Scientist: The target is a DUF6941 family protein from Nocardia.

Target sequence: MNFSVLMLADHATVERGLLYVHGGGVNAIMRTEFPSPMGVMLAAAITVPIESLDKAIDFELSMRAVDGEDSIFQIGGELVTGVKEGRERLPFGSPFVVDLRTAPVPKPGSYVLEARAGEVTQLVYFTASEVQPDDAP

Starting minibinder sequence: RPYMTLEQGKAILVNVGRANPDIELTSLEVERDGDDARLIARFRPKPDPELEGLPYVRKVTLVIPNA

In silico complex, binder last:
Amino acid sequence: MNFSVLMLADHATVERGLLYVHGGGVNAIMRTEFPSPMGVMLAAAITVPIESLDKAIDFELSMRAVDGEDSIFQIGGELVTGVKEGRERLPFGSPFVVDLRTAPVPKPGSYVLEARAGEVTQLVYFTASEVQPDDAP
Amino acid sequence: RPYMTLEQGKAILVNVGRANPDIELTSLEVERDGDDARLIARFRPKPDPELEGLPYVRKVTLVIPNA
Repeated sequence: MNFSVLMLADHATVERGLLYVHGGGVNAIMRTEFPSPMGVMLAAAITVPIESLDKAIDFELSMRAVDGEDSIFQIGGELVTGVKEGRERLPFGSPFVVDLRTAPVPKPGSYVLEARAGEVTQLVYFTASEVQPDDAP
Repeated sequence: RPYMTLEQGKAILVNVGRANPDIELTSLEVERDGDDARLIARFRPKPDPELEGLPYVRKVTLVIPNA
């Protein structure tokens, strides 16, 4: 089991079992004031072994400042892997999106999202910088 | 004081359905867990034969520390 996709993006959706990502690979945000909305989405896909009969995968996602002690939030989820009756199933990514655009970023600094599924942990980092209004991108 | 408000947490859970249009929200519950808030959203696949057998998110739980 692994995360075949895990990234921050400007926008992402899952439609008819497919992951659509626009502006993937975000690793920095710049804001004129804090706290500020994070303004991005998490695009993910979990690849499971074909022998996994349970059909349900637990995943976890948390965010914190790198130099902080407490999580800003923690998300747990259940992903159901399905297969049509009578068809050979191949290992494939089961995609999902978490819309973090309204999630708060409390102050400038470095942040980490920790994603977990089974015994796999994967990290995504981003930085938040304060800029003056005249210098804002 | 919490970094995230209850309303921000509810929005994240509702928006799982908007970002994953193959599913629909069936319930959204709020519970206390000590000093934390626990929000629980449940989903099901939309009734569309083309979605049958596809993977989907069934449940999302959001914990807001010190809510």

Colleague: Every gain, loss or neutral result we discuss, like every structure, is a computational estimate rather than a measurement.

Scientist: The first trial mutates the binder with Tyr3Asn+Pro49Trp+Val57Tyr. Tyr3 rests against target Ile72 and Pro106, Pro49 has no stable contact, and Val57 meets target Phe96. What happens?

Colleague: The combination is computed to be unfavorable, so the starting sequence remains the working design. Asn3 keeps the same partners, Trp49 finds none, and Tyr57 adds a hydrogen bond to the backbone of target Val97. Binder Asn20 loses its own bond to that backbone, so the new interaction may merely displace an old one. Binder Asp48 also loses its salt bridge to target Arg16.

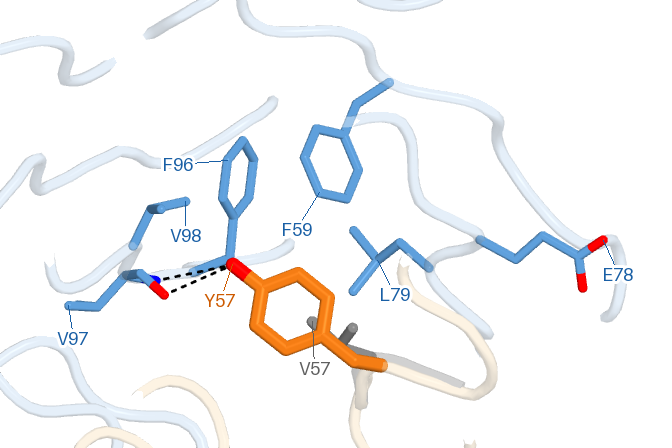
Binder Val57Tyr near target Phe96 and Val97, with the old side chain gray, the new one orange and target residues blue. Only one of the repeated predictions is pictured each time, with dashes for its possible hydrogen bonds; a bond that most other predictions lack is treated as absent in the text.

Scientist: Asn15, in the binder's helix, lies against target Asp99. How does Asn15Ile fare?

Colleague: It brings a large predicted loss and is dropped. Ile15 still touches target Asp99, but a branched hydrocarbon is probably a poor neighbor for a carboxylate, which favors water or polar partners.

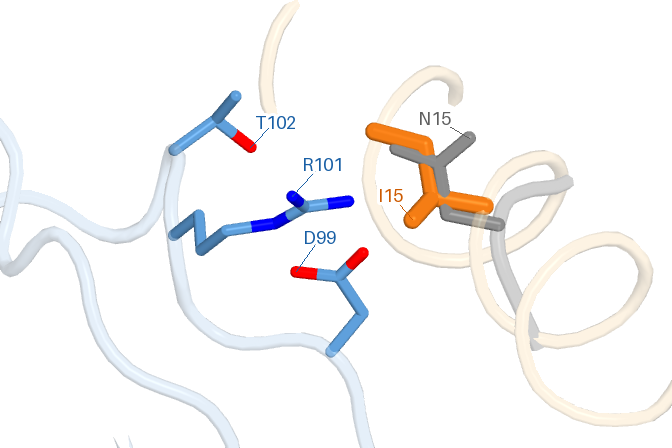
Binder Asn15Ile beside target Asp99, Arg101 and Thr102.

Scientist: What about Tyr3Ala+Gly9Ala+Tyr56Trp? Tyr3 touches target Ile72 and Pro106, Gly9 sits in the helix without a stable contact, and Tyr56, in a strand, leans on target Val80 and pairs with its backbone.

Colleague: This is predicted to be advantageous and becomes the working design. Ala3 retains target Ile72, Trp56 engages target Val80 as before, and binder Met4 and Gln8 gain contacts with target Ala103 and Pro104, respectively. Ala9 stays off the interface but might steady the helix, as alanine often does in place of glycine. No single mutation can be credited.

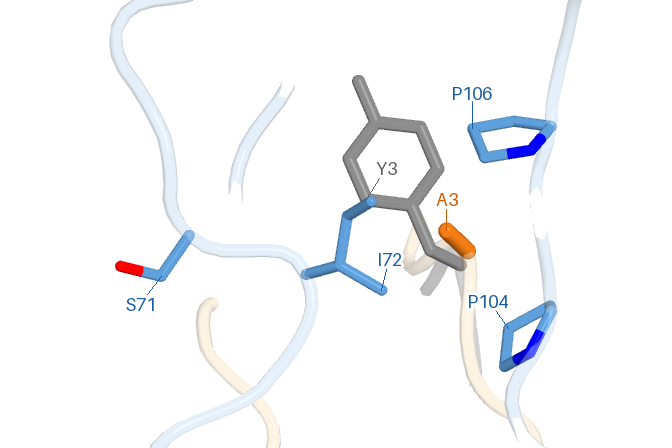
Binder Tyr3Ala with target Ile72, Pro104 and Pro106.

Scientist: Next is Asn15Lys+Trp56Leu+Pro65Glu. The old residues contact target Asp99, Val80 and Ser71, respectively.

Colleague: That set is predicted to be severely damaging and is discarded. Lys15 forms a salt bridge with target Asp99 and a hydrogen bond to target Thr102. However, Leu56 keeps only the backbone bond to target Val80, and Glu65, while bonding to target Gln74, approaches the like charge of target Asp70. Lost packing, repulsion or the removal of binder Asn15 could each contribute.

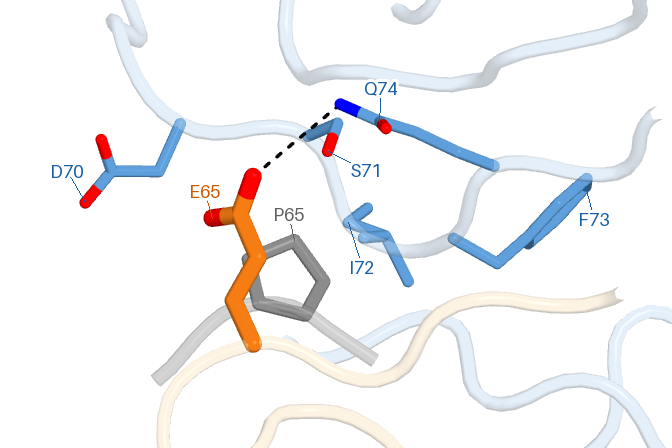
Binder Pro65Glu near target Asp70, Ser71 and Gln74.

Scientist: Binder Ala19, in the helix, shares a backbone hydrogen bond with target Val14 and touches target Val97. What does Ala19Gln do?

Colleague: It is predicted to be tolerated, with no clear gain, so alanine stays. Gln19 preserves those interactions and also reaches target Met41. There seems to be room for a longer neutral side chain, but little reward.

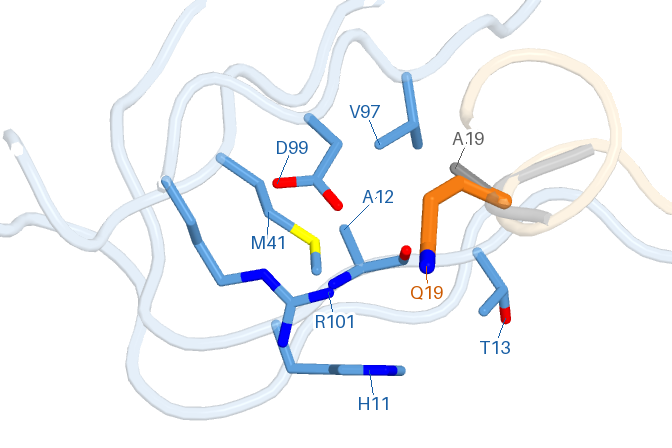
Binder Ala19Gln with target Met41 and Val97.

Scientist: And Glu50Asp? That loop glutamate forms a salt bridge with target Arg16.

Colleague: The computed effect is neutral, and Glu50 is retained. Aspartate makes the same bridge, suggesting that either length of acidic side chain will serve.

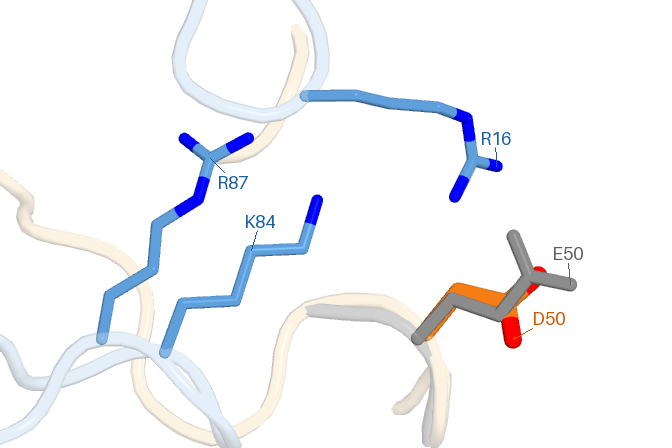
Binder Glu50Asp near target Arg16, Lys84 and Arg87.

Scientist: Consider Ala19Lys+Asp22Tyr+Pro55Gly. Ala19 meets target Val14 and Val97. In the loops, Asp22 bonds to the backbone of target Arg16, and Pro55 rests on target Ser94.

Colleague: The predicted loss is large, so none is kept. Lys19 reaches target His11 and Met41 but brings positive charge near target Arg101. Tyr22 touches target Val14 and bonds to the backbone of target Pro95 instead, while Gly55 only skims the surface. Repulsion, a lost anchor and a looser loop are all plausible causes that this trial cannot separate.

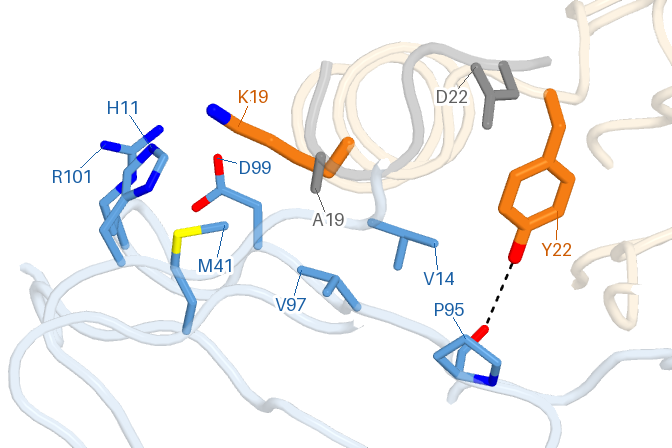
Binder Ala19Lys+Asp22Tyr among target His11, Val14, Pro95 and Arg101.

Scientist: Binder Glu52, in a loop, only grazes target Lys84. What comes of Glu52Asp?

Colleague: Essentially no change is predicted, and the working design stands. Asp52 has the same marginal contact, which probably explains why shortening the side chain matters so little.

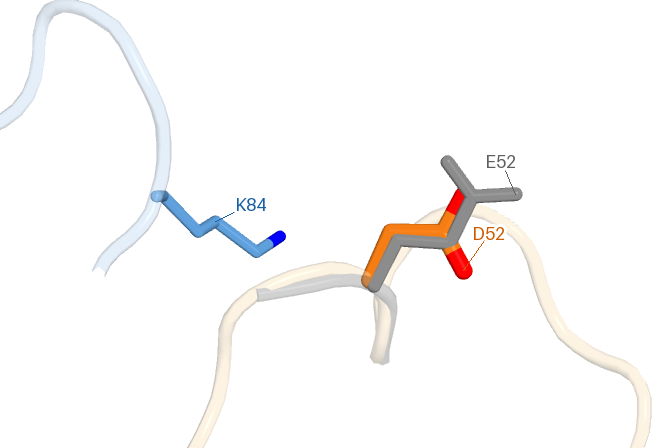
Binder Glu52Asp beside target Lys84.

Scientist: Then Ala19Glu+Arg58Lys+Val63Leu. Ala19 adjoins target Val14 and Val97. Along the strand, Arg58 makes a backbone bond and a salt bridge with target Glu78 and touches target Val80, while Val63 pairs with the backbone of target Gln74.

Colleague: Together they are computed to be unfavorable and are set aside. The backbone bonds at all three positions survive, and Leu63 adds packing against target Gln74, but Lys58 lacks the salt bridge. Glu19 gains one with target Arg101, yet sits near target Asp99 and leaves target Val97. With opposite target charges so close, position 19 may be awkward for either sign, although neither charged mutation is tried alone.

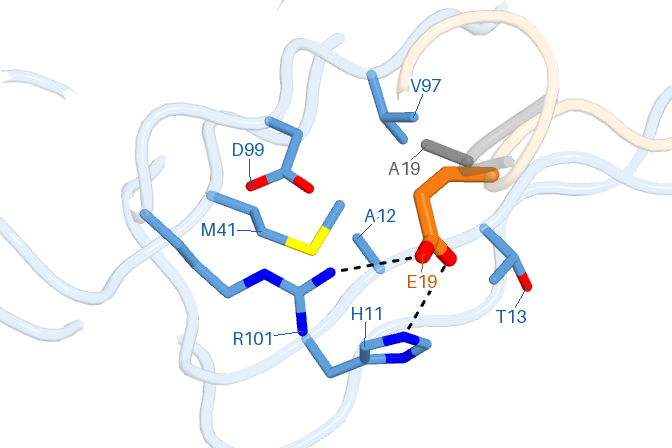
Binder Ala19Glu with target His11, Asp99 and Arg101.

Scientist: What if Glu52Lys reverses the charge that brushes target Lys84?

Colleague: The reversal is predicted to be tolerated, though it is not adopted. Lys52 hardly engages target Lys84, so its charge probably counts for little. Binder Lys59 loses its salt bridge to target Glu78 without evident cost.

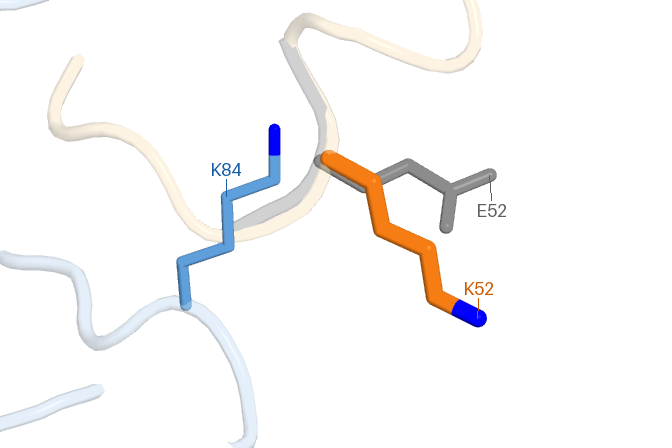
Binder Glu52Lys beside target Lys84.

Scientist: And Glu52Met, removing the charge at that same glancing contact?

Colleague: It is computed to be neutral, so glutamate remains. Met52 also just brushes target Lys84. When acidic, basic and nonpolar residues perform alike, the side chain likely contributes little to the interface.

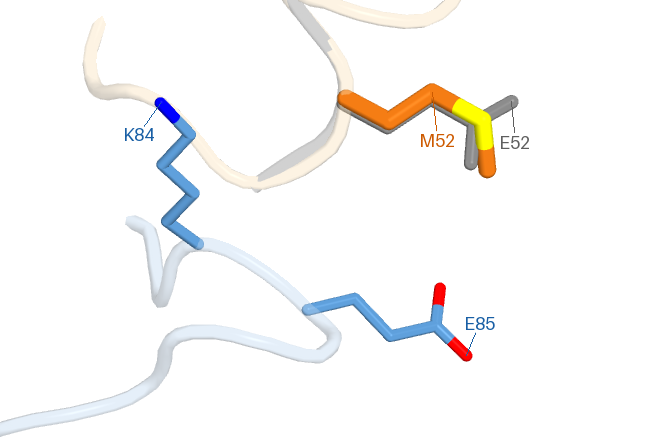
Binder Glu52Met near target Lys84 and Glu85.

Scientist: Binder Pro55 lies against target Ser94, just before the strand. How does Pro55Leu compare?

Colleague: It is predicted to be damaging, and proline stays. Leu55 actually reaches further, touching target Ile46, Leu79, Thr81, Ser94 and Phe96, so the contacts do not explain the loss. Proline's ring may hold the loop in a useful shape, which would also fit the trial containing glycine here.

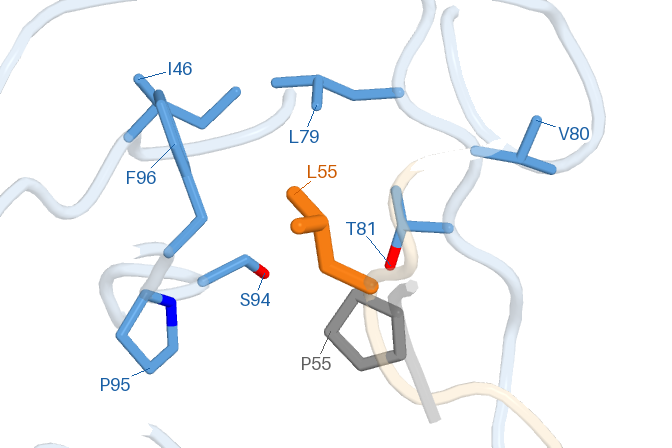
Binder Pro55Leu among target Ile46, Leu79, Thr81, Ser94 and Phe96.

Scientist: Another binder loop proline, Pro21, touches target Glu15. What about Pro21Arg?

Colleague: This gives a predicted gain and joins the working design. Arg21 forms a salt bridge with target Glu15, lies against target Thr13 and makes a backbone hydrogen bond with target Val14. Proline has no backbone amide hydrogen to donate, so the benefit plausibly comes from freeing the backbone as well as matching the charge.

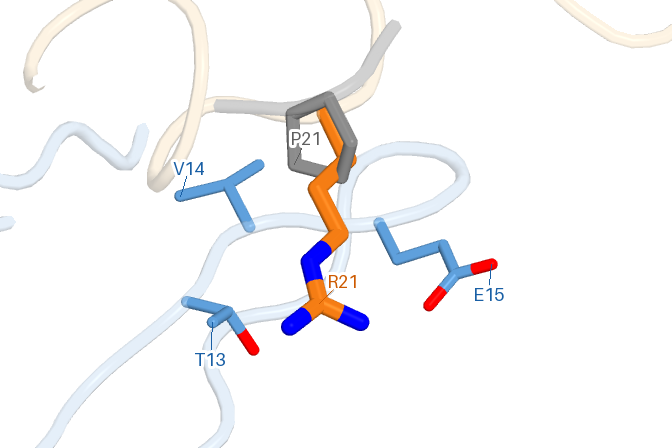
Binder Pro21Arg with target Thr13, Val14 and Glu15.

Scientist: Now Gln8Lys+Glu52Val+Leu54Glu. Gln8, in the helix, bonds to the backbone of target Thr102 and touches target Pro104. In the loop, Glu52 grazes target Lys84 and Leu54 leans on target Arg16.

Colleague: The trio is computed to be unfavorable and is not carried forward. Glu54 gains salt bridges to target Lys84 and Arg87, and Val52 remains peripheral. Lys8 loses the hydrogen bond and most of its contact, while binder Ala3 and Ala11 lose touch with target Ile72 and Thr102, respectively. Loosening that region may outweigh the new charge pairs.

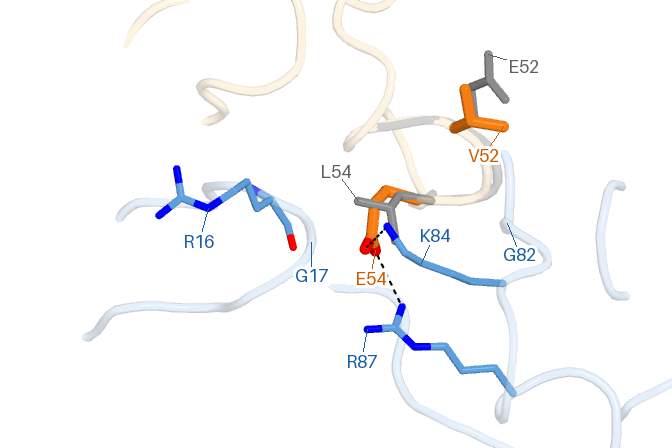
Binder Glu52Val+Leu54Glu near target Arg16, Lys84 and Arg87.

Scientist: Binder Ala3 contacts target Ile72. What is the effect of Ala3Ile?

Colleague: It is predicted to be tolerated without improving matters, so Ala3 stays. Ile3 extends the contact to target Pro104 and Pro106, but extra bulk near the end of the chain seems dispensable.

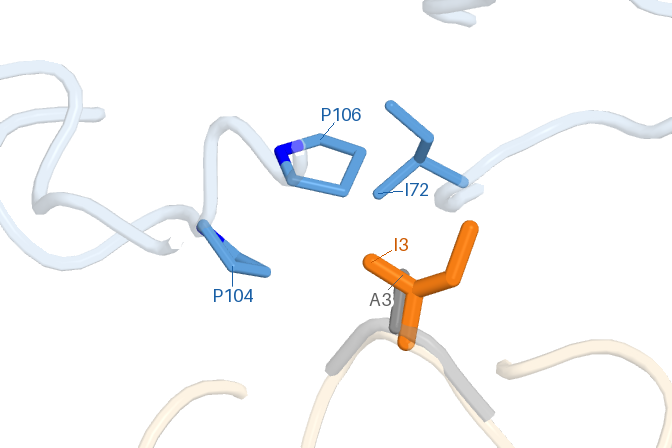
Binder Ala3Ile with target Ile72, Pro104 and Pro106.

Scientist: How about Leu54Phe+Pro55Tyr+Val60Ile? Leu54 meets target Arg16, Pro55 meets target Thr81 and Ser94, and Val60, in the strand, skims target Ile75, Gly76 and Gly77.

Colleague: The result is a predicted loss, leaving the working design unchanged. Phe54 trades its contact for a backbone bond with target Gly82, Tyr55 shifts to target Pro95, and Ile60 remains marginal. Removing binder Pro55 is a reasonable suspect, given the leucine result, but the other mutations may contribute.

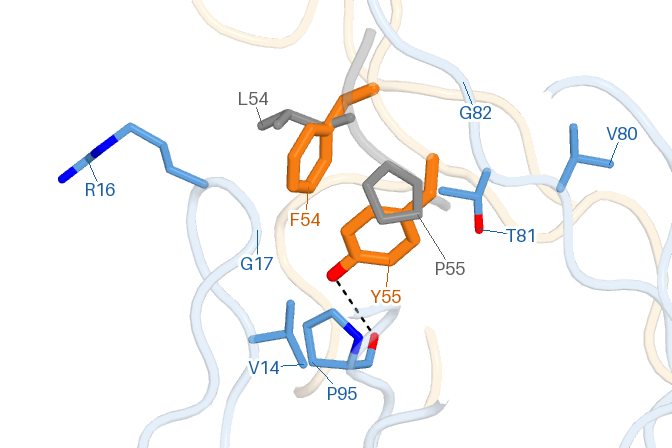
Binder Leu54Phe+Pro55Tyr near target Arg16, Thr81, Gly82 and Pro95.

Scientist: And Leu54Thr, replacing only the leucine against target Arg16?

Colleague: That is computed to be neutral, and leucine is kept. Thr54 touches target Gly17 instead, and the backbone of binder Glu50 gains a hydrogen bond to target Lys84. The leucine contact appears replaceable.

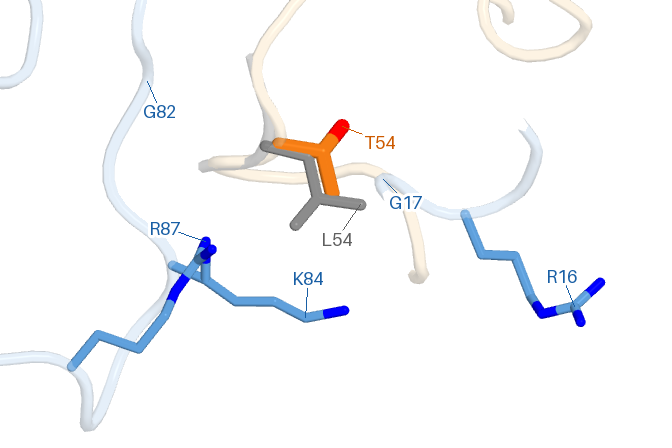
Binder Leu54Thr with target Arg16, Gly17 and Lys84.

Scientist: Which design comes out best overall?

Colleague: The one carrying Tyr3Ala+Gly9Ala+Pro21Arg+Tyr56Trp. It is computed to be favorable relative to the start, and its interface is predicted with confidence.

Its sequence is: RPAMTLEQAKAILVNVGRANRDIELTSLEVERDGDDARLIARFRPKPDPELEGLPWVRKVTLVIPNA

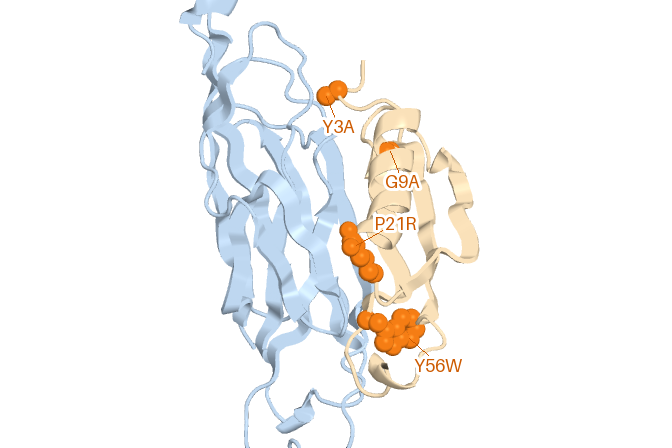
The whole final complex, with the target pale blue, the binder pale orange and the side chains of Tyr3Ala+Gly9Ala+Pro21Arg+Tyr56Trp as orange spheres.

Scientist: So what does this target want from a binder?

Colleague: The predictions favor backbone pairing supported by suitable side chains. The binder strand from Trp56 to Val63 runs along target Val80, Glu78, Gly76 and Gln74, while binder Ala19 and Arg21 bond to target Val14. Arginine at binder position 21, facing target Glu15, is the only gain traced to a single mutation. An aromatic residue at 56 and arginine at 58 also appear useful, though that evidence comes from combinations.

Elsewhere on the binder, the predictions favor polar asparagine at 15, proline at 55 and a neutral residue at 19. Gln8 and Asp22 hydrogen-bond to the target backbone, and nonpolar Met4 and Ile12 cover the patch around target Ala103. Binder positions 3 and 52 are permissive, 50 accepts either acid, and 54 accepts threonine.

The predictions argue against isoleucine at binder position 15, replacing binder Pro55 and, less certainly, placing like charges beside target Asp70, Asp99 or Arg101. Extra contacts alone are a poor guide, since several designs add packing or salt bridges and still show a predicted loss.